Designing an antibody against Photobacterium thymidylate kinase

The target is thymidylate kinase from Photobacterium, possibly a single domain of it: MVLSECRQLMSQHSFVEARLVHDFLSAGWSIHFIDYEGNDVPLTDTYGIPCSFDSLKQAEDQVNQVGECPVRIDSLFRFAER

The starting antibody Fv has heavy (H:) and light (L:) chains, each numbered sequentially, while target residues take no prefix: VH: EVQLVQSGPELKKPGASVKVSCKASGYSFTRYYMNWVRQAPGQGLEWMGWIHTGIGKPTYADDFKGRFVFSLDTSVSTAYLQISSLKAEDTAVYYCERESYDSNWGQGTLVTVSS VL: DIQVTQSPSSLSASVGDRVTITCITSTDIEINLNWYQQKPGKVPKLLISGADNLGPGVPSRFSGSGSGTDFTLTISSLQPEDVATYYCLQSFTNPYTFGQGTKVEIK

A model of the two together, with the target as the first chain:
């Protein structure tokens, strides 16, 4: 979901948290918004490719630009429950 | 900058209640989980749980379900820990901690429970 | 609950020594492990998040490694100011659990 769509959903209070997920392939961090139903909504470019950030600071700053949503460092690329 | 200032030390008797405050400043209070951590004298750290500062929803570790209550007053950017029916084993330093890549800790609040 | 076993429980080393502290978890926690330093009489301080991400202002002699169940904190050259108790924390699932701590002293 692109930035503008994430901002719209955030303004509607759709997200409970944002997870900062390490991508070993890019050696960067991606942002995954979690809604109140537990659905994973990645921040992507217009081609649907997850945005990558060089540091946790940059990723957290990007979440803060989307809206007020607490962040958590996590490994979200699996289907197992927490 | 980012500061978490906790209320002062408490001396209580068994069966009493206590409410520890954690006042945040230097950041947007609702953008970060607030965690609570306990340390009994001479012991290690123990995770108690957290509160979602946007919606006020607490999550407790199993050992802290019941007598321990997390709450907020977002109008003054303050998190609270309330402990009821105090026991001697509740004697500890209680920390609040802002969950971030750059973690911030309150100075701790010593709660002493003695007869 | 996820068990976190930290070793050693204490150590004594000379200034300049390489110090290694380990945490073993009972289940795969991927990279969801933090390291904290608590100097005597002080509040805890985050050193490393997400297994290997050095916190702001943390000296470069500190490093973390590992994933899955085996994690390591390394101090490449122990300094006098590194006298502290070190804790790991798994943040993979509730309840989050600390290791029991490693007390580091200078000989």
């Amino acid at each position: 979901m692109v930035l503008s769509e994430c901002r719209q959903l955030m303004s509607q209070h759709s997200f409970v948290e944002a997870r900062l997920v390490h991508d070993f392939l890019s050696a960067g961090w991606s942002i995954h918004f979690i809604d109140y139903e537990g659905n994973d909504v990645p921040l992507t470019d217009t081609y649907g490719i997850p945005c990558s950030f060089d540091s946790l600071k940059q990723a957290e700053d990007q979440v803060n630009q989307v809206g007020e949503c607490p962040v958590r460092i996590d490994s979200l690329f699996r289907f197992a429950e927490r | 900058e980012v500061q978490l200032v906790q209320s002062g030390p408490e001396l209580k008797k068994p069966g009493a209640s206590v409410k520890v405050s954690c006042k945040a400043s230097g950041y947007s209070f609702t953008r970060y989980y607030m965690n609570w951590v306990r340390q009994a004298p001479g012991q290690g750290l123990e995770w108690m749980g957290w509160i979602h500062t946007g919606i006020g929803k607490p999550t407790y570790a199993d050992d802290f379900k019941g007598r321990f209550v997390f709450s907020l007053d977002t109008s003054v950017s303050t998190a609270y820990l309330q402990i009821s029916s105090l026991k001697a084993e509740d004697t500890a330093v209680y920390y609040c901690e802002r969950e971030s890549y750059d973690s911030n800790w309150g100075q701790g609040t010593l709660v002493t429970v003695s007869s | 609950d996820i068990q976190v076993t930290q070793s050693p429980s204490s150590l004594s080393a000379s200034v300049g020594d390489r110090v290694t502290i380990t945490c073993i978890t009972s289940t795969d926690i991927e990279i969801n492990l933090n390291w904290y330093q608590q100097k005597p009489g002080k509040v805890p301080k985050l050193l490393i998040s997400g297994a290997d991400n050095l916190g702001p202002g943390v000296p470069s002699r500190f490093s973390g490694s590992g994933s899955g169940t085996d994690f390591t904190l390394t101090i490449s050259s122990l300094q006098p100011e590194d006298v502290a108790t070190y804790y790991c924390l798994q943040s993979f699932t509730n309840p989050y659990t600390f290791g029991q701590g490693t007390k580091v002293e200078i000989k």

All structures and binding outcomes here are predicted from modeled complexes, not measured.

In CDR-H1, H:Y33 hydrogen-bonds to E17 and rests against E17, P70 and R72. Can leucine take its place, in H:Y33L?

Prediction: Binding is greatly reduced, and no reliable pose emerges. Leucine has neither the flat ring nor the hydroxyl, and either could matter. The starting design remains the template, the best design so far.

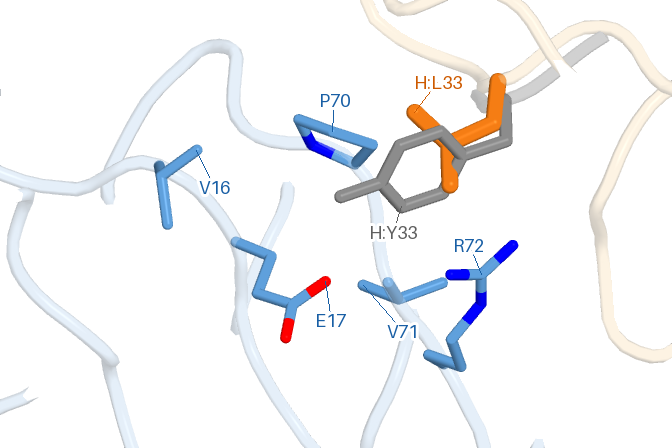
H:Y33L is overlaid on the earlier pose near E17, P70 and R72, with the old side chain gray, the new one orange and target residues blue. In every panel, a dashed line is a polar contact in that particular model; a bond that most other predictions lack is treated as absent in the text.

L:E30, in CDR-L1, hydrogen-bonds to S75 and forms a salt bridge with R78. What happens when L:E30I removes its charge?

Prediction: Binding is improved, and this candidate becomes the template. Isoleucine lies against S75 and F77. Nonpolar contact with F77 is plausibly worth more than a salt bridge that competes with water.

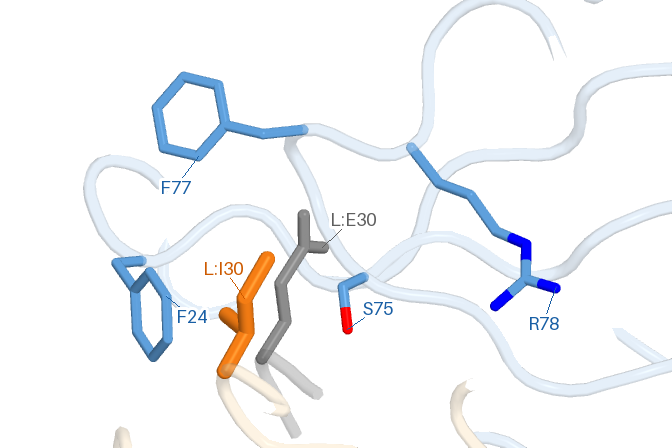
L:E30I is shown with F24, S75, F77 and R78.

H:G54, in CDR-H2, makes no steady target contact. What does a large ring do here, in H:G54W?

Prediction: The mutation is neutral and is not kept. Tryptophan hydrogen-bonds to H13 and touches both H13 and E68, so added contacts alone do not ensure a gain.

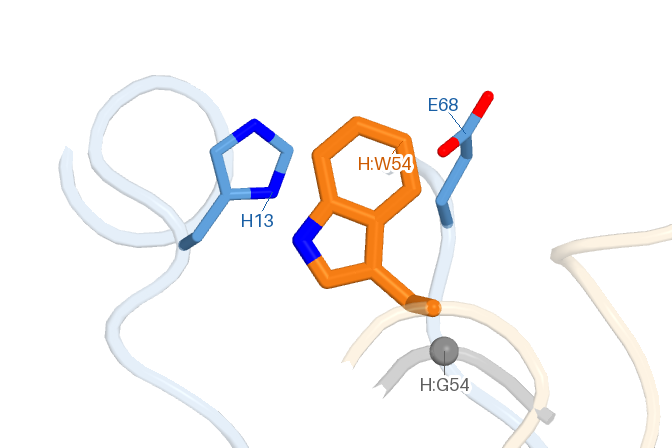
H:G54W is shown with H13 and E68.

L:F92, in CDR-L3, hydrogen-bonds to R78 through its backbone. How does trimming the side chain with L:F92A fare?

Prediction: Binding is unchanged, and the template stays. Alanine only grazes R78, L:N32 gains a bond to the S75 backbone, and H:Y101 loses contact with L56. The ring appears dispensable.

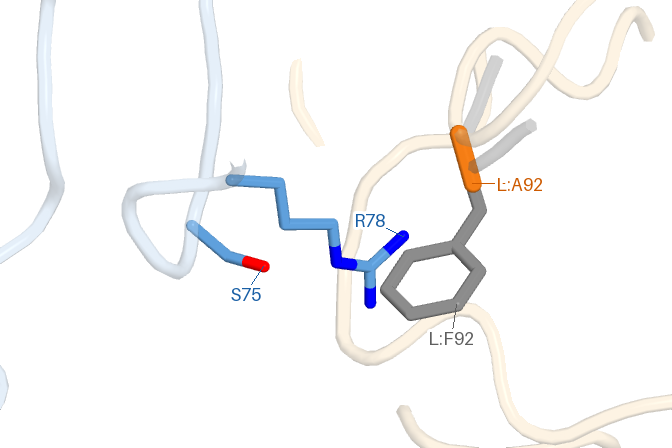
L:F92A is shown with S75 and R78.

L:I29 has no steady target contact, L:I31 sits against H22 and F24, and L:S91 brushes R78. What follows from combining L:I29L, L:I31L and L:S91N?

Prediction: This candidate is a poorer binder, with an uncertain pose, and is dropped. The mutations may reshape the light-chain loops, but none can be singled out.

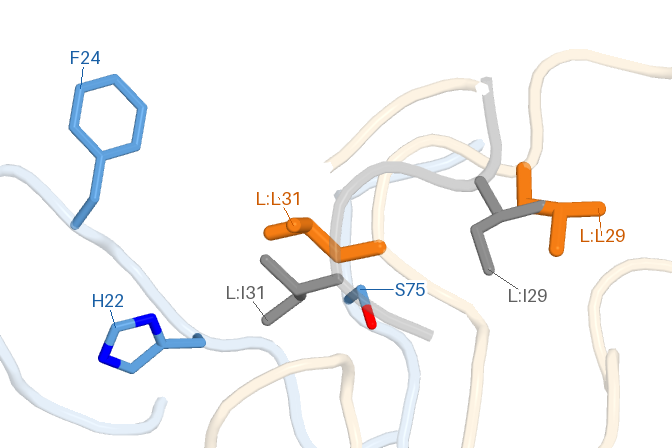
L:I29L and L:I31L are shown with H22, F24 and S75.

H:Y33 still bonds to E17 and lies against P70 and R72. What if H:Y33F removes just its hydroxyl?

Prediction: The mutation is strongly deleterious, leaving no dependable pose. Since leucine and phenylalanine both fare badly, the hydroxyl's bond to E17 is probably central. Tyrosine stays.

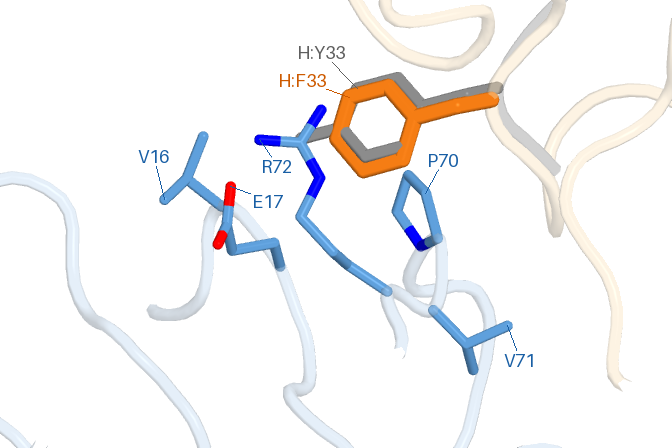
H:Y33F is shown with E17, P70 and R72.

H:E99, in CDR-H3, forms a salt bridge with R72, L:I31 contacts H22 and F24, and L:Y96 lightly touches R72. How does the trio H:E99T, L:I31T and L:Y96R do?

Prediction: It binds far worse and is discarded, with no trustworthy pose. Removing a negative charge and adding a positive one near R72 could repel it, though the more polar L:T31 may also contribute.

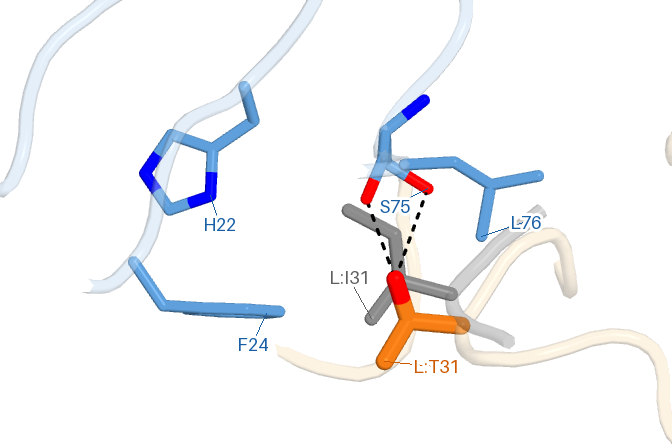
L:I31T is shown with H22, F24, S75 and L76.

What does L:I31L do by itself, where isoleucine meets H22 and F24?

Prediction: Binding is about the same, so isoleucine is retained. Leucine only skims H22 and S75. The earlier loss with this mutation therefore probably involves L:I29L, L:S91N or the combination.

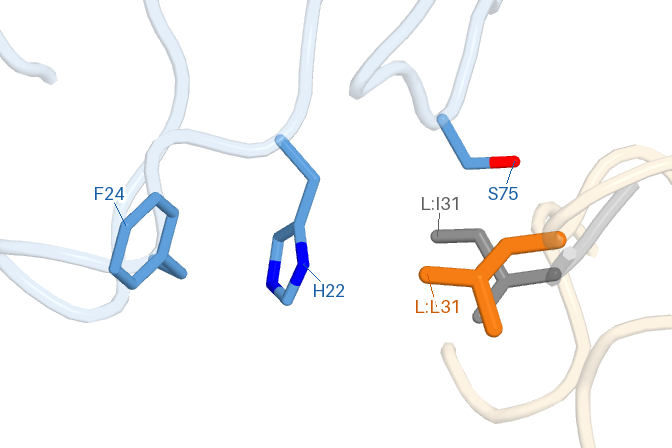
L:I31L is shown with H22, F24 and S75.

H:T30, in CDR-H1, hydrogen-bonds to E68. How does a positive charge, H:T30K, compare?

Prediction: The change is neutral and is not adopted. Lysine rests on E68 without a salt bridge, while L:I30 reaches L76 and L:N32 bonds to the S75 backbone. Opposite charges need not pair just because they are close.

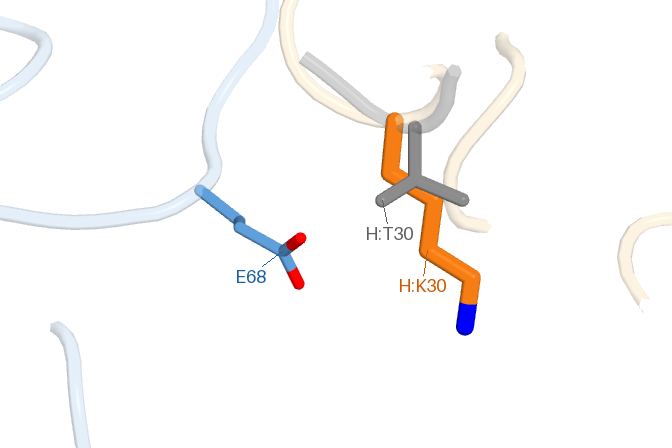
H:T30K is shown with E68.

H:S100, in CDR-H3, hydrogen-bonds to E60 on a target helix. Can asparagine do that job, in H:S100N?

Prediction: Binding is sharply reduced, and the complex cannot be placed reliably. Asparagine can donate hydrogen bonds too, but may be too long for this spot. Serine stays.

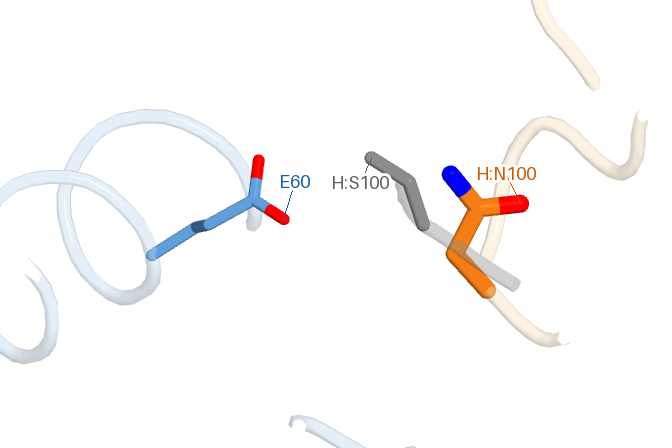
H:S100N is shown with E60.

L:F92 still bonds to R78 through its backbone. What comes of a small, branched replacement, L:F92T?

Prediction: Binding is unchanged, as is the template. Threonine makes no lasting target contact, and L:N32 again bonds to the S75 backbone. As with alanine, losing the ring seems to cost little.

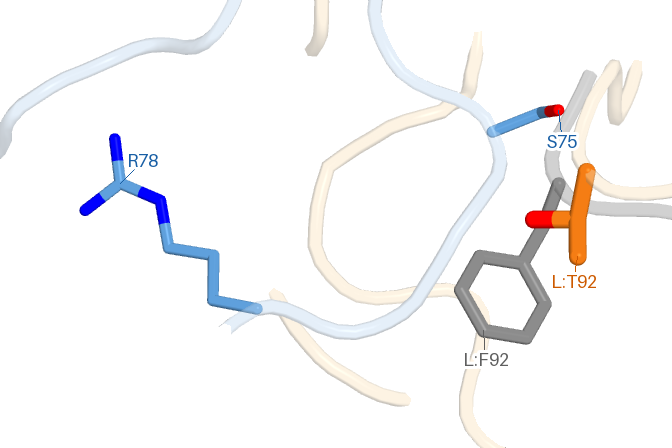
L:F92T is shown with S75 and R78.

Next door, L:T93 has only slight contact with R78. What is the effect of L:T93P?

Prediction: The candidate is a much poorer binder, lacks a credible pose and is set aside. So slight a contact cannot explain this. Proline restricts the backbone and removes its amide hydrogen, which may distort CDR-L3.

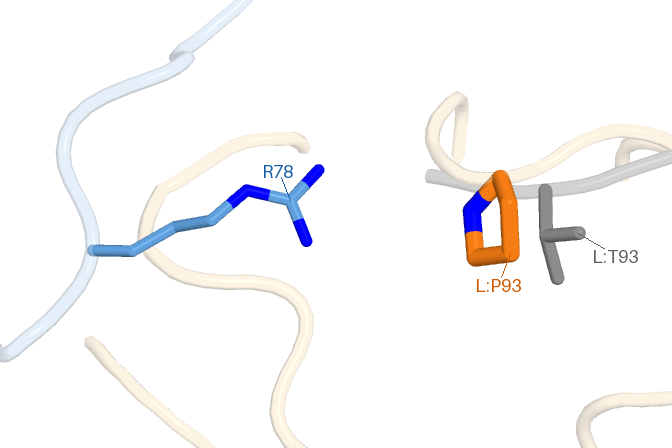
L:T93P is shown with R78.

L:N32, in CDR-L1, hydrogen-bonds to S75. How does the larger polar side chain of L:N32Y fare?

Prediction: It is strongly deleterious, with no settled pose, so asparagine remains. The ring probably crowds the target around S75, where a compact amide fits.

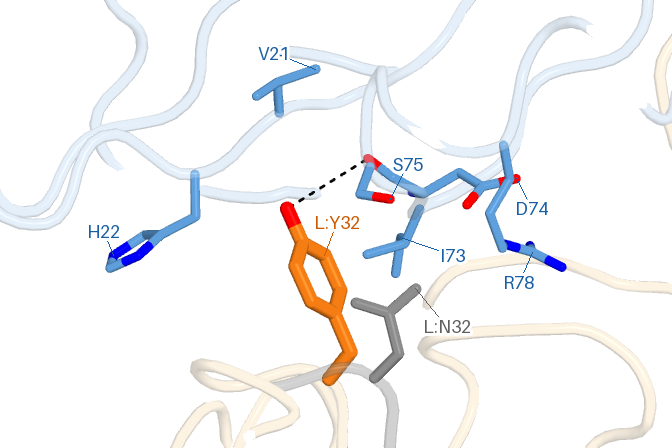
L:N32Y is shown with H22, I73, D74, S75 and R78.

H:H52, in CDR-H2, bonds to the V16 backbone and contacts V16 and P70. L:I31 meets H22 and F24, and the L:F92 backbone bonds to R78. What about H:H52N, L:I31Y and L:F92R together?

Prediction: Binding is greatly reduced, no convincing pose appears, and the template stands. Lost histidine packing, bulk near H22 and a positive charge near R78 are all possible causes.

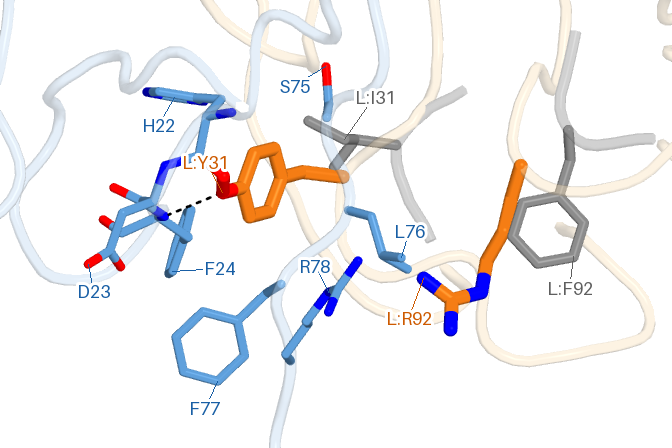
L:I31Y and L:F92R are shown with H22, F24, S75 and R78.

H:R31, in CDR-H1, bonds to the backbones of N64 and G67 and lies against N64 and E68. What happens when H:R31S shortens it?

Prediction: This candidate binds better and is the new template. Serine lightly touches N64 and the stretch from G67 to V71. The contacts do not explain the gain, though a small residue may spare the cost of immobilizing a long arginine.

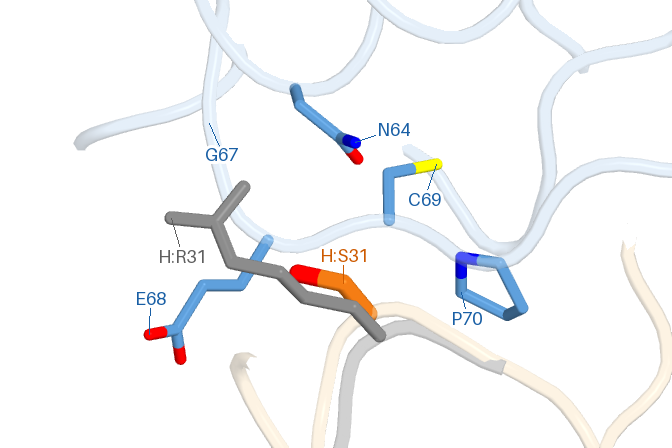
H:R31S is shown with N64, G67, E68, C69 and P70.

H:Y32 hydrogen-bonds to E60 and N64, H:G54 has no steady partner, and L:Y96 now bonds to and rests on R72. What results from H:Y32H, H:G54W and L:Y96F together?

Prediction: The set is beneficial, and all three enter the template. H:H32 only brushes E60, N64 and P70, H:W54 lies against H13, and L:F96 keeps ring contact with R72. L:N32 gains a bond to the I73 backbone, and L:F92 touches S75 and bonds to it through its own backbone. Meanwhile H:S28 loses its bond to E68, H:Y33 its packing on E17, and L:I30 its contact with S75. The interface may have settled differently. No single mutation earns the credit, and H:G54W alone was neutral in an earlier template.

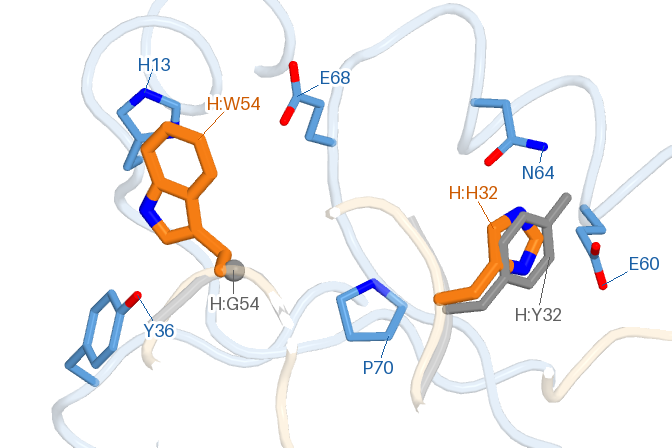
H:Y32H and H:G54W are shown with H13, E60, N64, E68 and P70.

With H:W54 resting on H13, how does the smaller nonpolar side chain of H:W54I compare?

Prediction: Binding is reduced, so tryptophan stays. Isoleucine contacts E68 instead, H:S28 regains its bond to E68, and L:F92 loses its hold on S75. Because glycine matched tryptophan earlier, the loss may reflect an awkward branched residue, or a role for the ring specific to this template.

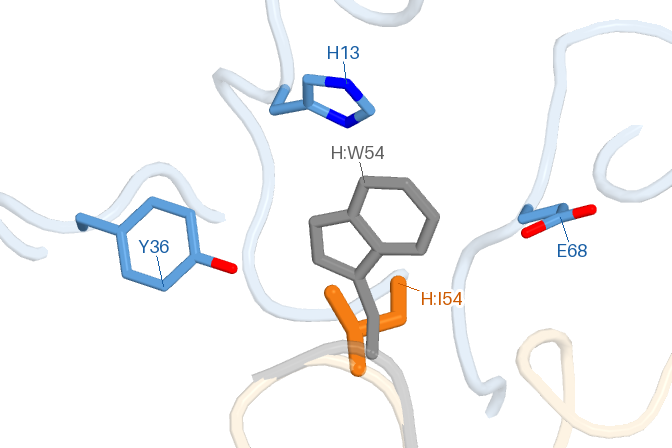
H:W54I is shown with H13, Y36 and E68.

H:S31 grazes N64 and G67 through P70, H:N35 barely reaches R72, and L:F92 contacts S75. What do H:S31H, H:N35I and L:F92W do in combination?

Prediction: The candidate binds much worse and is not kept. H:H31 bonds to N64 and the G67 backbone, H:I35 has no steady contact, and L:W92 shifts to R78. New light-chain contacts form with R72, D74 and S75, but H:E99 loses its salt bridge to R72 and H:Y101 its backbone bond to E60. These central losses may outweigh the gains, though the responsible mutation is unknown.

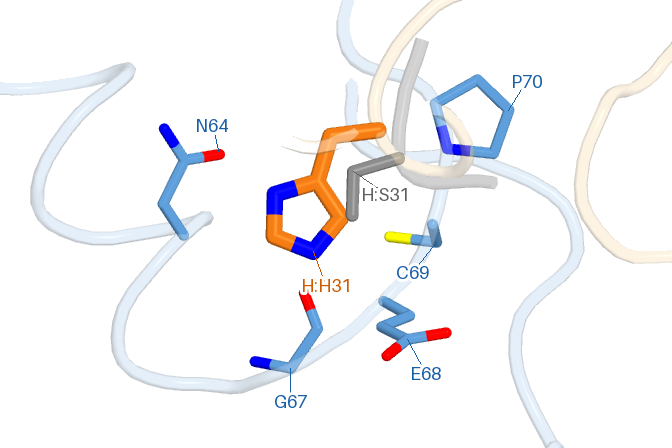
H:S31H is shown with N64, G67, E68, C69 and P70.

The best design overall carries H:R31S, H:Y32H, H:G54W, L:E30I and L:Y96F. It has a confidently modeled interface and is predicted to bind far better than the start: VH: EVQLVQSGPELKKPGASVKVSCKASGYSFTSHYMNWVRQAPGQGLEWMGWIHTWIGKPTYADDFKGRFVFSLDTSVSTAYLQISSLKAEDTAVYYCERESYDSNWGQGTLVTVSS VL: DIQVTQSPSSLSASVGDRVTITCITSTDIIINLNWYQQKPGKVPKLLISGADNLGPGVPSRFSGSGSGTDFTLTISSLQPEDVATYYCLQSFTNPFTFGQGTKVEIK

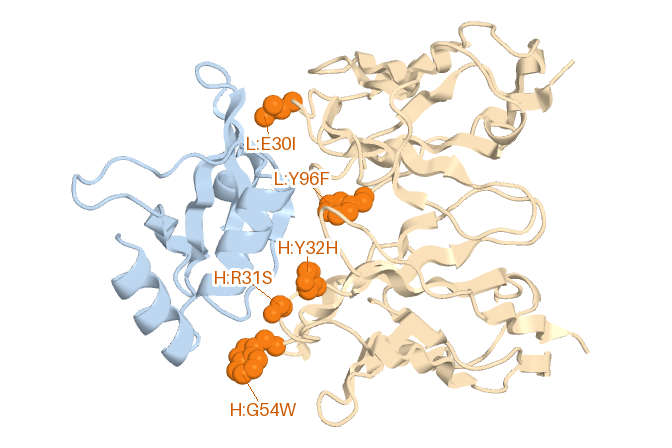
The final complex shows the target in pale blue, the binder in pale orange and the mutated side chains as orange spheres.

The predictions favor a binder that surrounds R72 with the rings of H:Y33, H:W50 and L:F96 and offers it the negative charge of H:E99. Single mutations most clearly support three polar partners: tyrosine at H:33 for E17, serine at H:100 for E60, and asparagine at L:32 near I73 and S75. H:H52 against V16 and P70, and H:Y101 along the helix bearing L56, K57 and E60, also carry the modeled interface, though neither is tested alone.

Around that core, the predictions favor a small residue at H:31, a nonpolar one at L:30, isoleucine or leucine at L:31, and tryptophan over isoleucine at H:54. L:92 tolerates small side chains, and H:30 tolerates lysine. They argue against removing the H:Y33 hydroxyl, enlarging H:S100 or L:N32, placing proline at L:93 and, less certainly, disturbing the charge pairing at R72.